# Side-chain choices for a minibinder against a ferritin-like diiron protein

A helical protein surface poses an awkward chemical problem: its nonpolar side chains lie among charged and polar ones, and a binder has to cover the former without stripping water from the latter and leaving them unpaired. The surface here belonged to a ferritin-like diiron domain-containing protein from Cyanobacteriota, and the binder was a helical minibinder of 90 residues. All structures and binding outcomes below came from computational prediction, not from measurement.

Target sequence, possibly a single domain of the protein: MATNTGNEQSQTAISDLEYDFVTVLHNKAEAVKAYDAYIKDAEQVGSQPCVELFQKLRQSDIEHAQEIRQHLQQVLQHGKM

Starting binder: SRLLERTRELRAFVRELEREIEEEGRSEMDFWYRISGQFGKLARDPEFRGGASDLARAAFTVPEGSPEEELRAAVAAVSELLERFEAALQ

Modelled complex:
Amino acid sequence: MATNTGNEQSQTAISDLEYDFVTVLHNKAEAVKAYDAYIKDAEQVGSQPCVELFQKLRQSDIEHAQEIRQHLQQVLQHGKM
Amino acid sequence: SRLLERTRELRAFVRELEREIEEEGRSEMDFWYRISGQFGKLARDPEFRGGASDLARAAFTVPEGSPEEELRAAVAAVSELLERFEAALQ
């Protein structure tokens, strides 16, 4: 028991990494929801360039969130990538 | 107990989320937003931190499938987890 410290860093790093990935996933998902509202605001004032930019930014965050979620699954199952 | 009360609140939250997904067609991104928000609340409370880890495993470790299949599996896994938590606390 006292000699079993070799994997302690691995377990701690896994927990911190889990929290970080879930937090970043949350932030990306929140941004996607916010862009829905911003696109409507841009549409209401008739600014097609702003609509297009917000749509592009929204899609980028969706793609990031999907990639983050895939890595998160590996971290949760294996403790790392 | 406080843990039992929180577990019941989470079960009610997940039940409403299931209804929203099935009846309103809420997206996978909305699910991720809602569940990761609950994870953050639990992770910041030392009493519930172990539950936060269990919640993340249930929600984000599901069999491979289409986005809809993975979403349904995640919701079911979270619901089953919380049912077991409540049963153990009673």

Each mutant was made from the best design so far, called the parent, and compared with it. All replacements were in the binder.

## 1. S36N

Binder S36, in helix 2, lay against target H26 and formed a hydrogen bond with it. With asparagine there, predicted affinity decreased sharply, and the mutant could not be placed reliably on the target. Asparagine can also form hydrogen bonds, so the likely difficulty was fitting a larger group so close to the histidine ring.

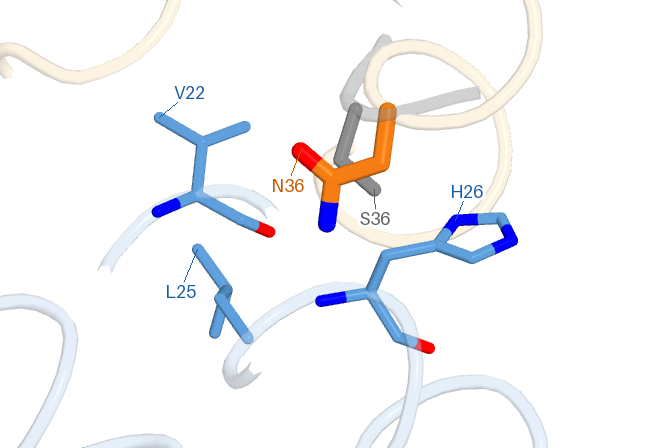
S36N laid onto the parent's pose, with the old side chain in gray, the new one in orange, and target V22, L25 and H26 in blue. The close-ups each come from a single predicted structure, whose polar contacts are dashed; the text goes by what most predictions agree on, which may be fewer bonds.

## 2. F60P

Proline replaced F60 in binder helix 3, whose ring rested on target L25, R69 and L72. The calculation strongly disfavored this mutant and gave no dependable bound arrangement. Proline removes both the aromatic surface and the backbone NH that a helix uses for hydrogen bonding, so lost packing and local distortion were both plausible causes.

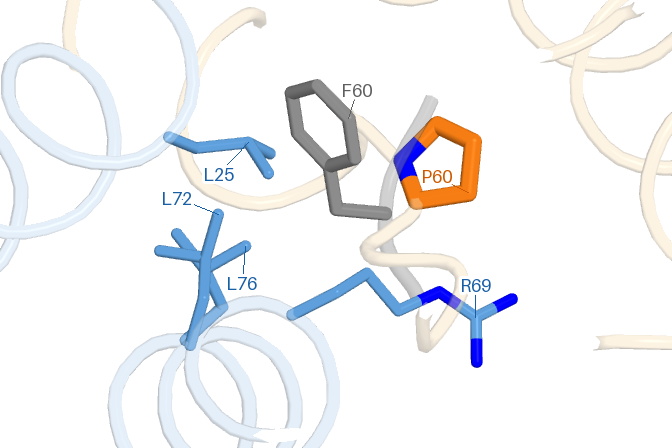
F60P superimposed on the parent's pose, beside target L25, R69, L72 and L76.

## 3. S66D

S66, a binder loop residue with no consistent target contact, was changed to aspartate. Predicted affinity increased, and this mutant became the parent. D66 made no lasting contact either, although a salt bridge appeared elsewhere, between binder R57 and target E18. An indirect effect on loop shape or charge balance was possible, but the local contacts did not explain the gain.

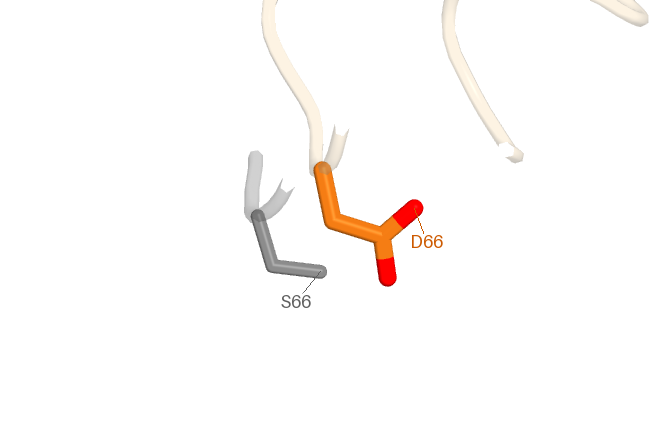
S66D, with no target residue near enough to be drawn.

## 4. T61W

In the loop after helix 3, binder T61 nestled against target Q73, L76 and Q77. Replacing it with tryptophan had a large negative predicted effect. The binding geometry became uncertain, probably because a space suited to a compact threonine could not take an indole ring.

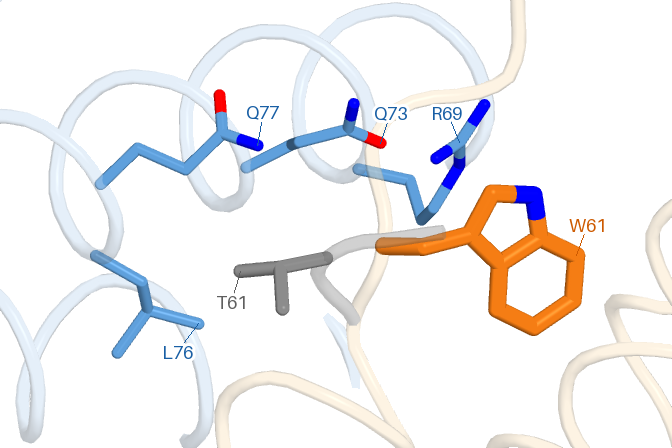
T61W overlaid on the parent's pose, with target R69, Q73, L76 and Q77.

## 5. V62T

The next binder loop residue, V62, had a backbone hydrogen bond with target Q73. When it became threonine, the modelled interaction got weaker. The hydrogen bond survived, so the contacts offered no explanation. Since the two side chains have nearly the same shape, the loop may simply have preferred a methyl group to a hydroxyl.

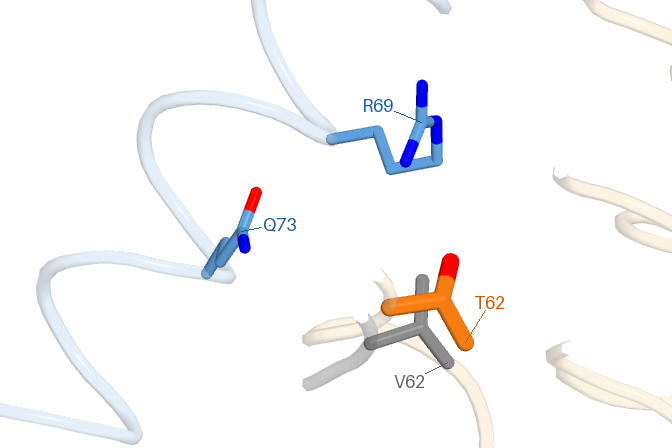
V62T next to target R69 and Q73.

## 6. Y33V

Valine took the place of Y33 in binder helix 2, which spread over target H26, A29, E30 and K33 and had a backbone hydrogen bond with H26. Predicted affinity decreased greatly. V33 kept that bond and the other neighbors but no longer packed against H26. Its short reach was a likely cause, perhaps compounded by the poor fit of β-branched residues in helices.

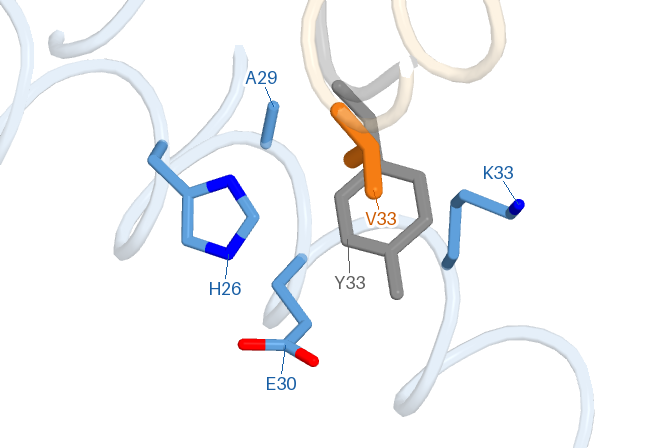
Y33V facing target H26, A29, E30 and K33.

## 7. G40I

Binder G40, farther along helix 2, had no persistent contact with the target and was replaced with isoleucine. The calculation favored the mutant, making it the new parent. I40 reached target H26, while binder M29 lost contact with target I62 and binder W32 with target L25. Putting nonpolar surface where glycine had offered none apparently outweighed those losses.

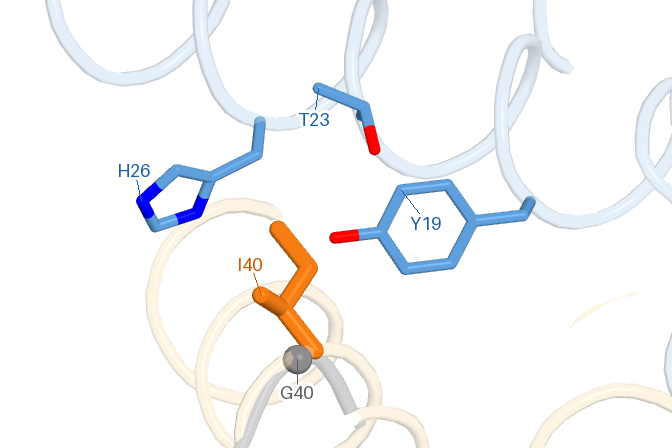
G40I near target Y19, T23 and H26.

## 8. F39M

F39 in binder helix 2 sat on a nonpolar patch formed by target I14, Y19 and V22. Exchanging it for methionine was expected to hurt binding. Of that patch, M39 retained only V22, and binder F60 traded a contact with target V22 for one with R69. A thin, flexible chain probably covered the patch less well than a broad ring.

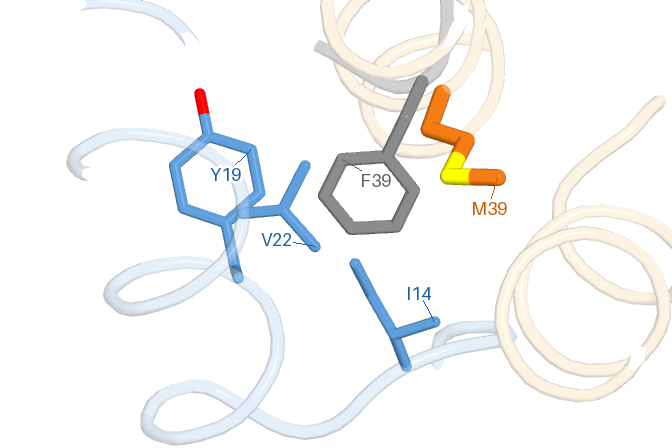
F39M with target I14, Y19 and V22.

## 9. D30E

Binder D30, in helix 2, formed a salt bridge with target K33. Lengthening it to glutamate left predicted affinity about the same, and the parent kept its aspartate. The glutamate preserved the bridge and also leaned on the lysine, while binder T61 lost contact with target Q73. Because lysine is long and flexible, it could presumably meet either acid.

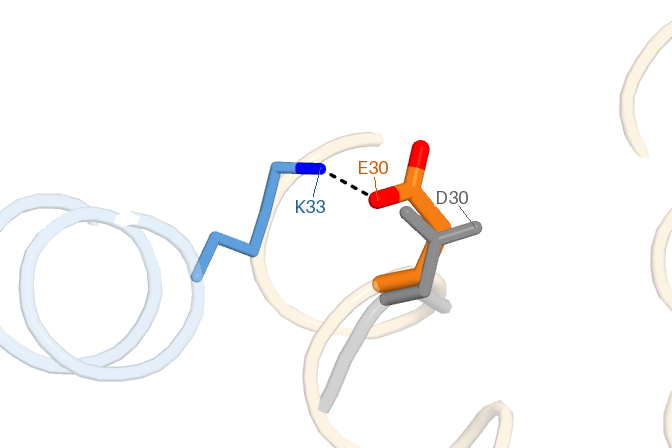
D30E opposite target K33.

## 10. Y33F

This replacement removed only the hydroxyl of binder Y33, the helix 2 residue covering target H26, A29, E30 and K33. The predicted effect was negative. F33 kept all those contacts and the backbone hydrogen bond with H26, and binder W32 even regained target L25. The contacts therefore did not account for the loss, though a polar tip may be better suited to lying beside the target's charged E30 and K33.

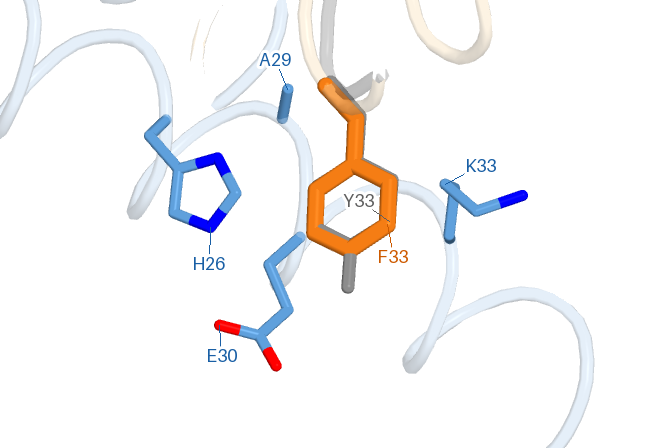
Y33F against target H26, A29, E30 and K33.

## 11. I40L

Binder I40 in helix 2, which touched only target H26, was changed to its isomer leucine. The modelled interaction got stronger, and L40 was carried forward. It contacted target Y19, V22 and T23 as well as H26. Moving the branch one carbon outward likely let the same volume spread along the target helix, and leucine's greater helix preference may have contributed.

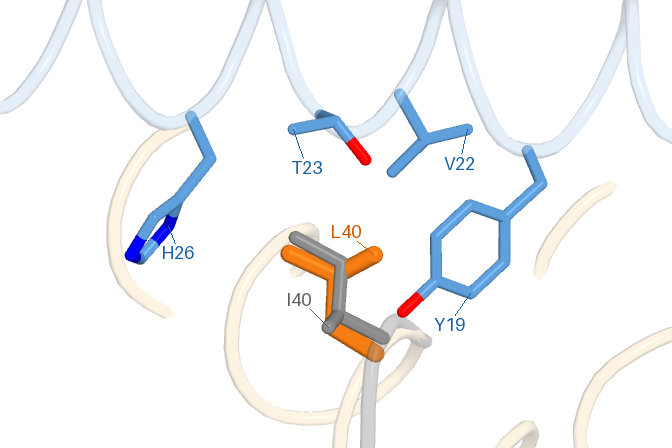
I40L alongside target Y19, V22, T23 and H26.

## 12. L40R

Arginine was tried at the same binder position, where L40 lay across target Y19, V22, T23 and H26. The predicted effect was roughly neutral, so leucine stayed. R40 gave up V22, kept the other contacts and added a hydrogen bond to T23. Its hydrocarbon stem seemed able to stand in for leucine, suggesting that reach mattered more here than being wholly nonpolar.

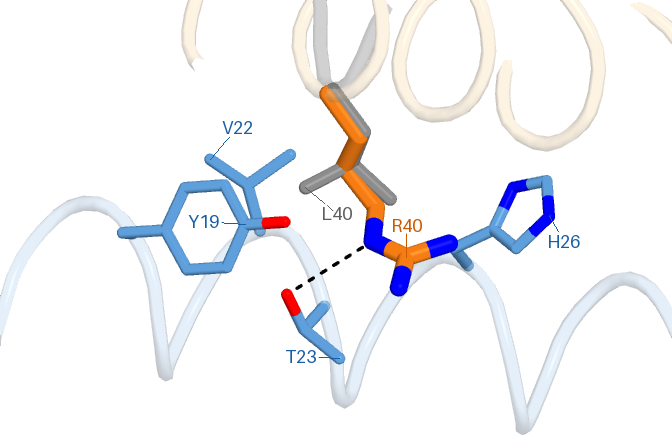
L40R with target Y19, V22, T23 and H26.

## 13. S36K

Lysine replaced binder S36, the helix 2 residue that touched and hydrogen-bonded to target H26. This was heavily disfavored by the calculation, and no trustworthy complex emerged. Together with the asparagine result, it suggested that the helices approached too closely here for a larger side chain, whether neutral or charged.

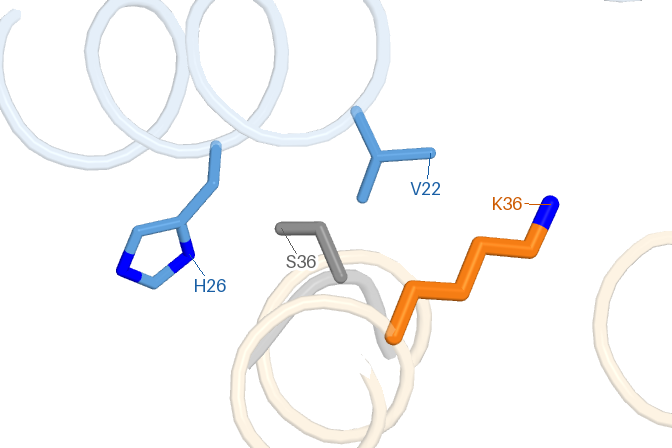
S36K beside target V22 and H26.

## 14. Y33D

Binder Y33, still resting on target H26, A29, E30 and K33, was changed to aspartate. Predicted affinity decreased. D33 kept the backbone hydrogen bond, added another hydrogen bond to H26 and formed a salt bridge with K33. However, it stopped packing against H26 and brought negative charge near target E30, and binder G37 lost its backbone hydrogen bond with H26. The new polar contacts apparently did not repay those costs.

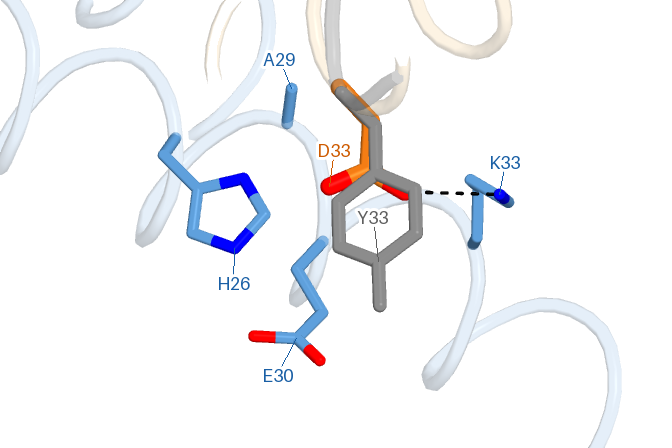
Y33D among target H26, A29, E30 and K33.

## 15. S53W

S53 in binder helix 3 only grazed target I14. With tryptophan in its place, the modelled interaction got much weaker. W53 lay against target Q11 and I14, binder E28 gained a salt bridge with target R69, and binder M29 exchanged target A29 for I62. Binder R57 also stopped packing against target L76. Such scattered changes suggested that the bulky ring made its contacts by disturbing the wider fit.

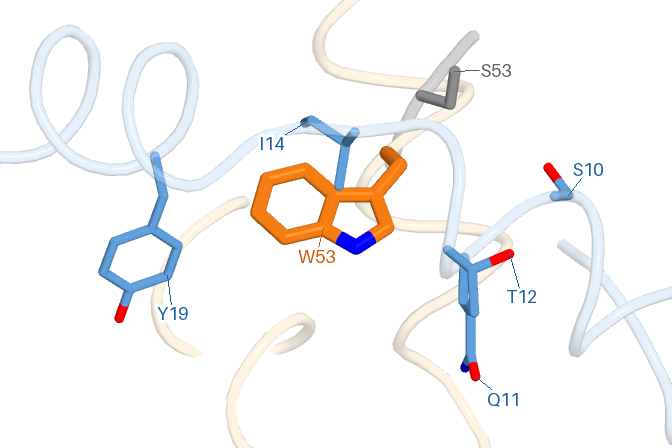
S53W near target S10, Q11, T12, I14 and Y19.

## 16. E28L and F39Y

Two replacements were made together in binder helix 2: leucine for E28, which brushed target Q66 and R69, and tyrosine for F39, which covered target I14, Y19 and V22. The predicted effect was positive, and both passed into the parent.

L28 had no stable target contact. Y39 kept the ring's existing neighbors and added packing and a hydrogen bond with target E18. Elsewhere, binder M29 picked up target I62, and binder W32 picked up target L25 and A65. Binder L40 lost target V22, binder R44 its hydrogen bond to target Y19, and binder R57 its salt bridge with target E18. A hydroxyl pairing with the acid at the edge of a nonpolar patch made chemical sense, but neither replacement was tested alone, so the credit could not be assigned.

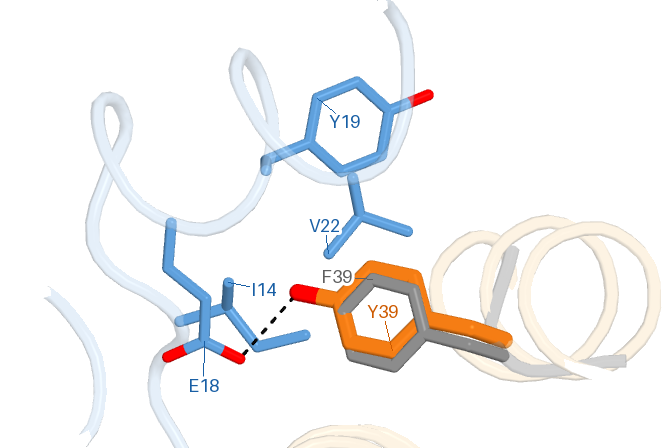
F39Y with target I14, E18, Y19 and V22.

## 17. S53A

In this parent, binder S53 in helix 3 was hydrogen-bonded to target E18. Trimming it to alanine was neither favored nor disfavored by the calculation, and serine was retained. A53 made only glancing contact with target A13, I14 and E18. Binder R57 regained its salt bridge with E18, which may have compensated for the missing hydroxyl. Binder L40 and R49 also gained contacts with target V22 and Q11, respectively, while binder Y39 lost target Y19.

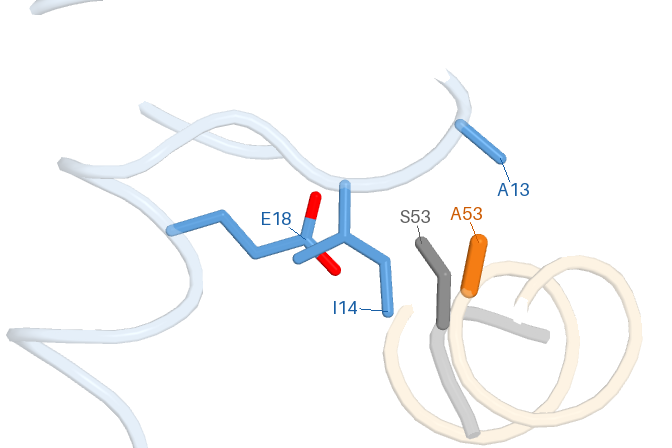
S53A next to target A13, I14 and E18.

## 18. Y33E and R57A

Glutamate replaced binder Y33 in helix 2, over target H26, A29, E30 and K33. In the same mutant, alanine replaced binder R57 in helix 3, which lay against target L76 and hydrogen-bonded to its backbone. Predicted affinity was essentially unchanged, and neither replacement was kept.

E33 preserved the tyrosine's packing partners and its backbone hydrogen bond with H26. It also formed a salt bridge with target K33, although it sat near the like charge of target E30. A57 scarcely reached L76. Glutamate may have been tolerated because it combined a polar end with enough length to lie against H26, but the separate effects of the two replacements remained unknown.

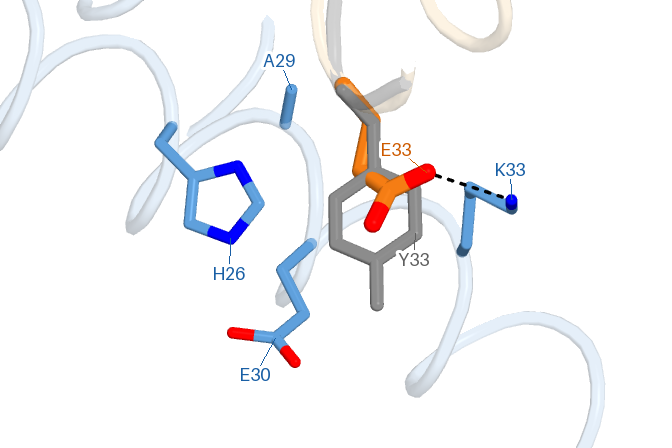
Y33E facing target H26, A29, E30 and K33.

## The best design and what this target wants

Mutant 16 ranked highest overall. It differed from the start by E28L, F39Y, G40L and S66D, had a confidently modelled interface, and was strongly favored over the starting binder by the calculation.

Its sequence: SRLLERTRELRAFVRELEREIEEEGRSLMDFWYRISGQYLKLARDPEFRGGASDLARAAFTVPEGDPEEELRAAVAAVSELLERFEAALQ

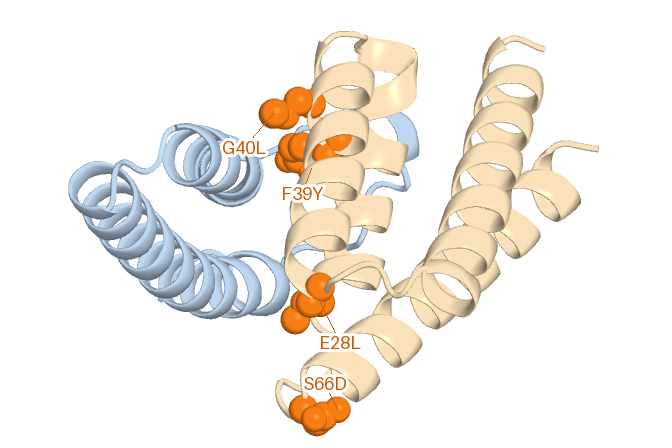
The whole final complex, with the target in pale blue, the binder in pale orange and the side chains that differ from the start as orange spheres.

The predictions favored a binder whose helix 2 fitted closely around target H26. That meant a small hydrogen-bonding serine at binder position 36 and, at position 40, a side chain able to reach target Y19 and T23, with leucine and arginine about equal. Position 33 did best with length and a polar end, as in tyrosine; glutamate matched it but was tested only alongside R57A. Position 39 preferred an aromatic ring over target I14, Y19 and V22, and in the best design its tyrosine also bonded to target E18.

On the other target helix, the models supported keeping the ring of binder F60 against target L72 and nearby L25, a compact T61 against target Q73, L76 and Q77, and a nonpolar V62. Binder M29 and W32 spanned both target helices, though neither was varied. Either acid at binder position 30 paired with target K33, and aspartate was preferred to serine at binder position 66 despite making no steady contact.

The predictions argued against larger residues at binder position 36, tryptophan at 53 or 61, proline at 60, threonine at 62, methionine at 39, and valine, aspartate or phenylalanine at 33. Added bulk was expected to help where there appeared to be room for it, as at position 40, but new contacts alone did not guarantee higher predicted affinity.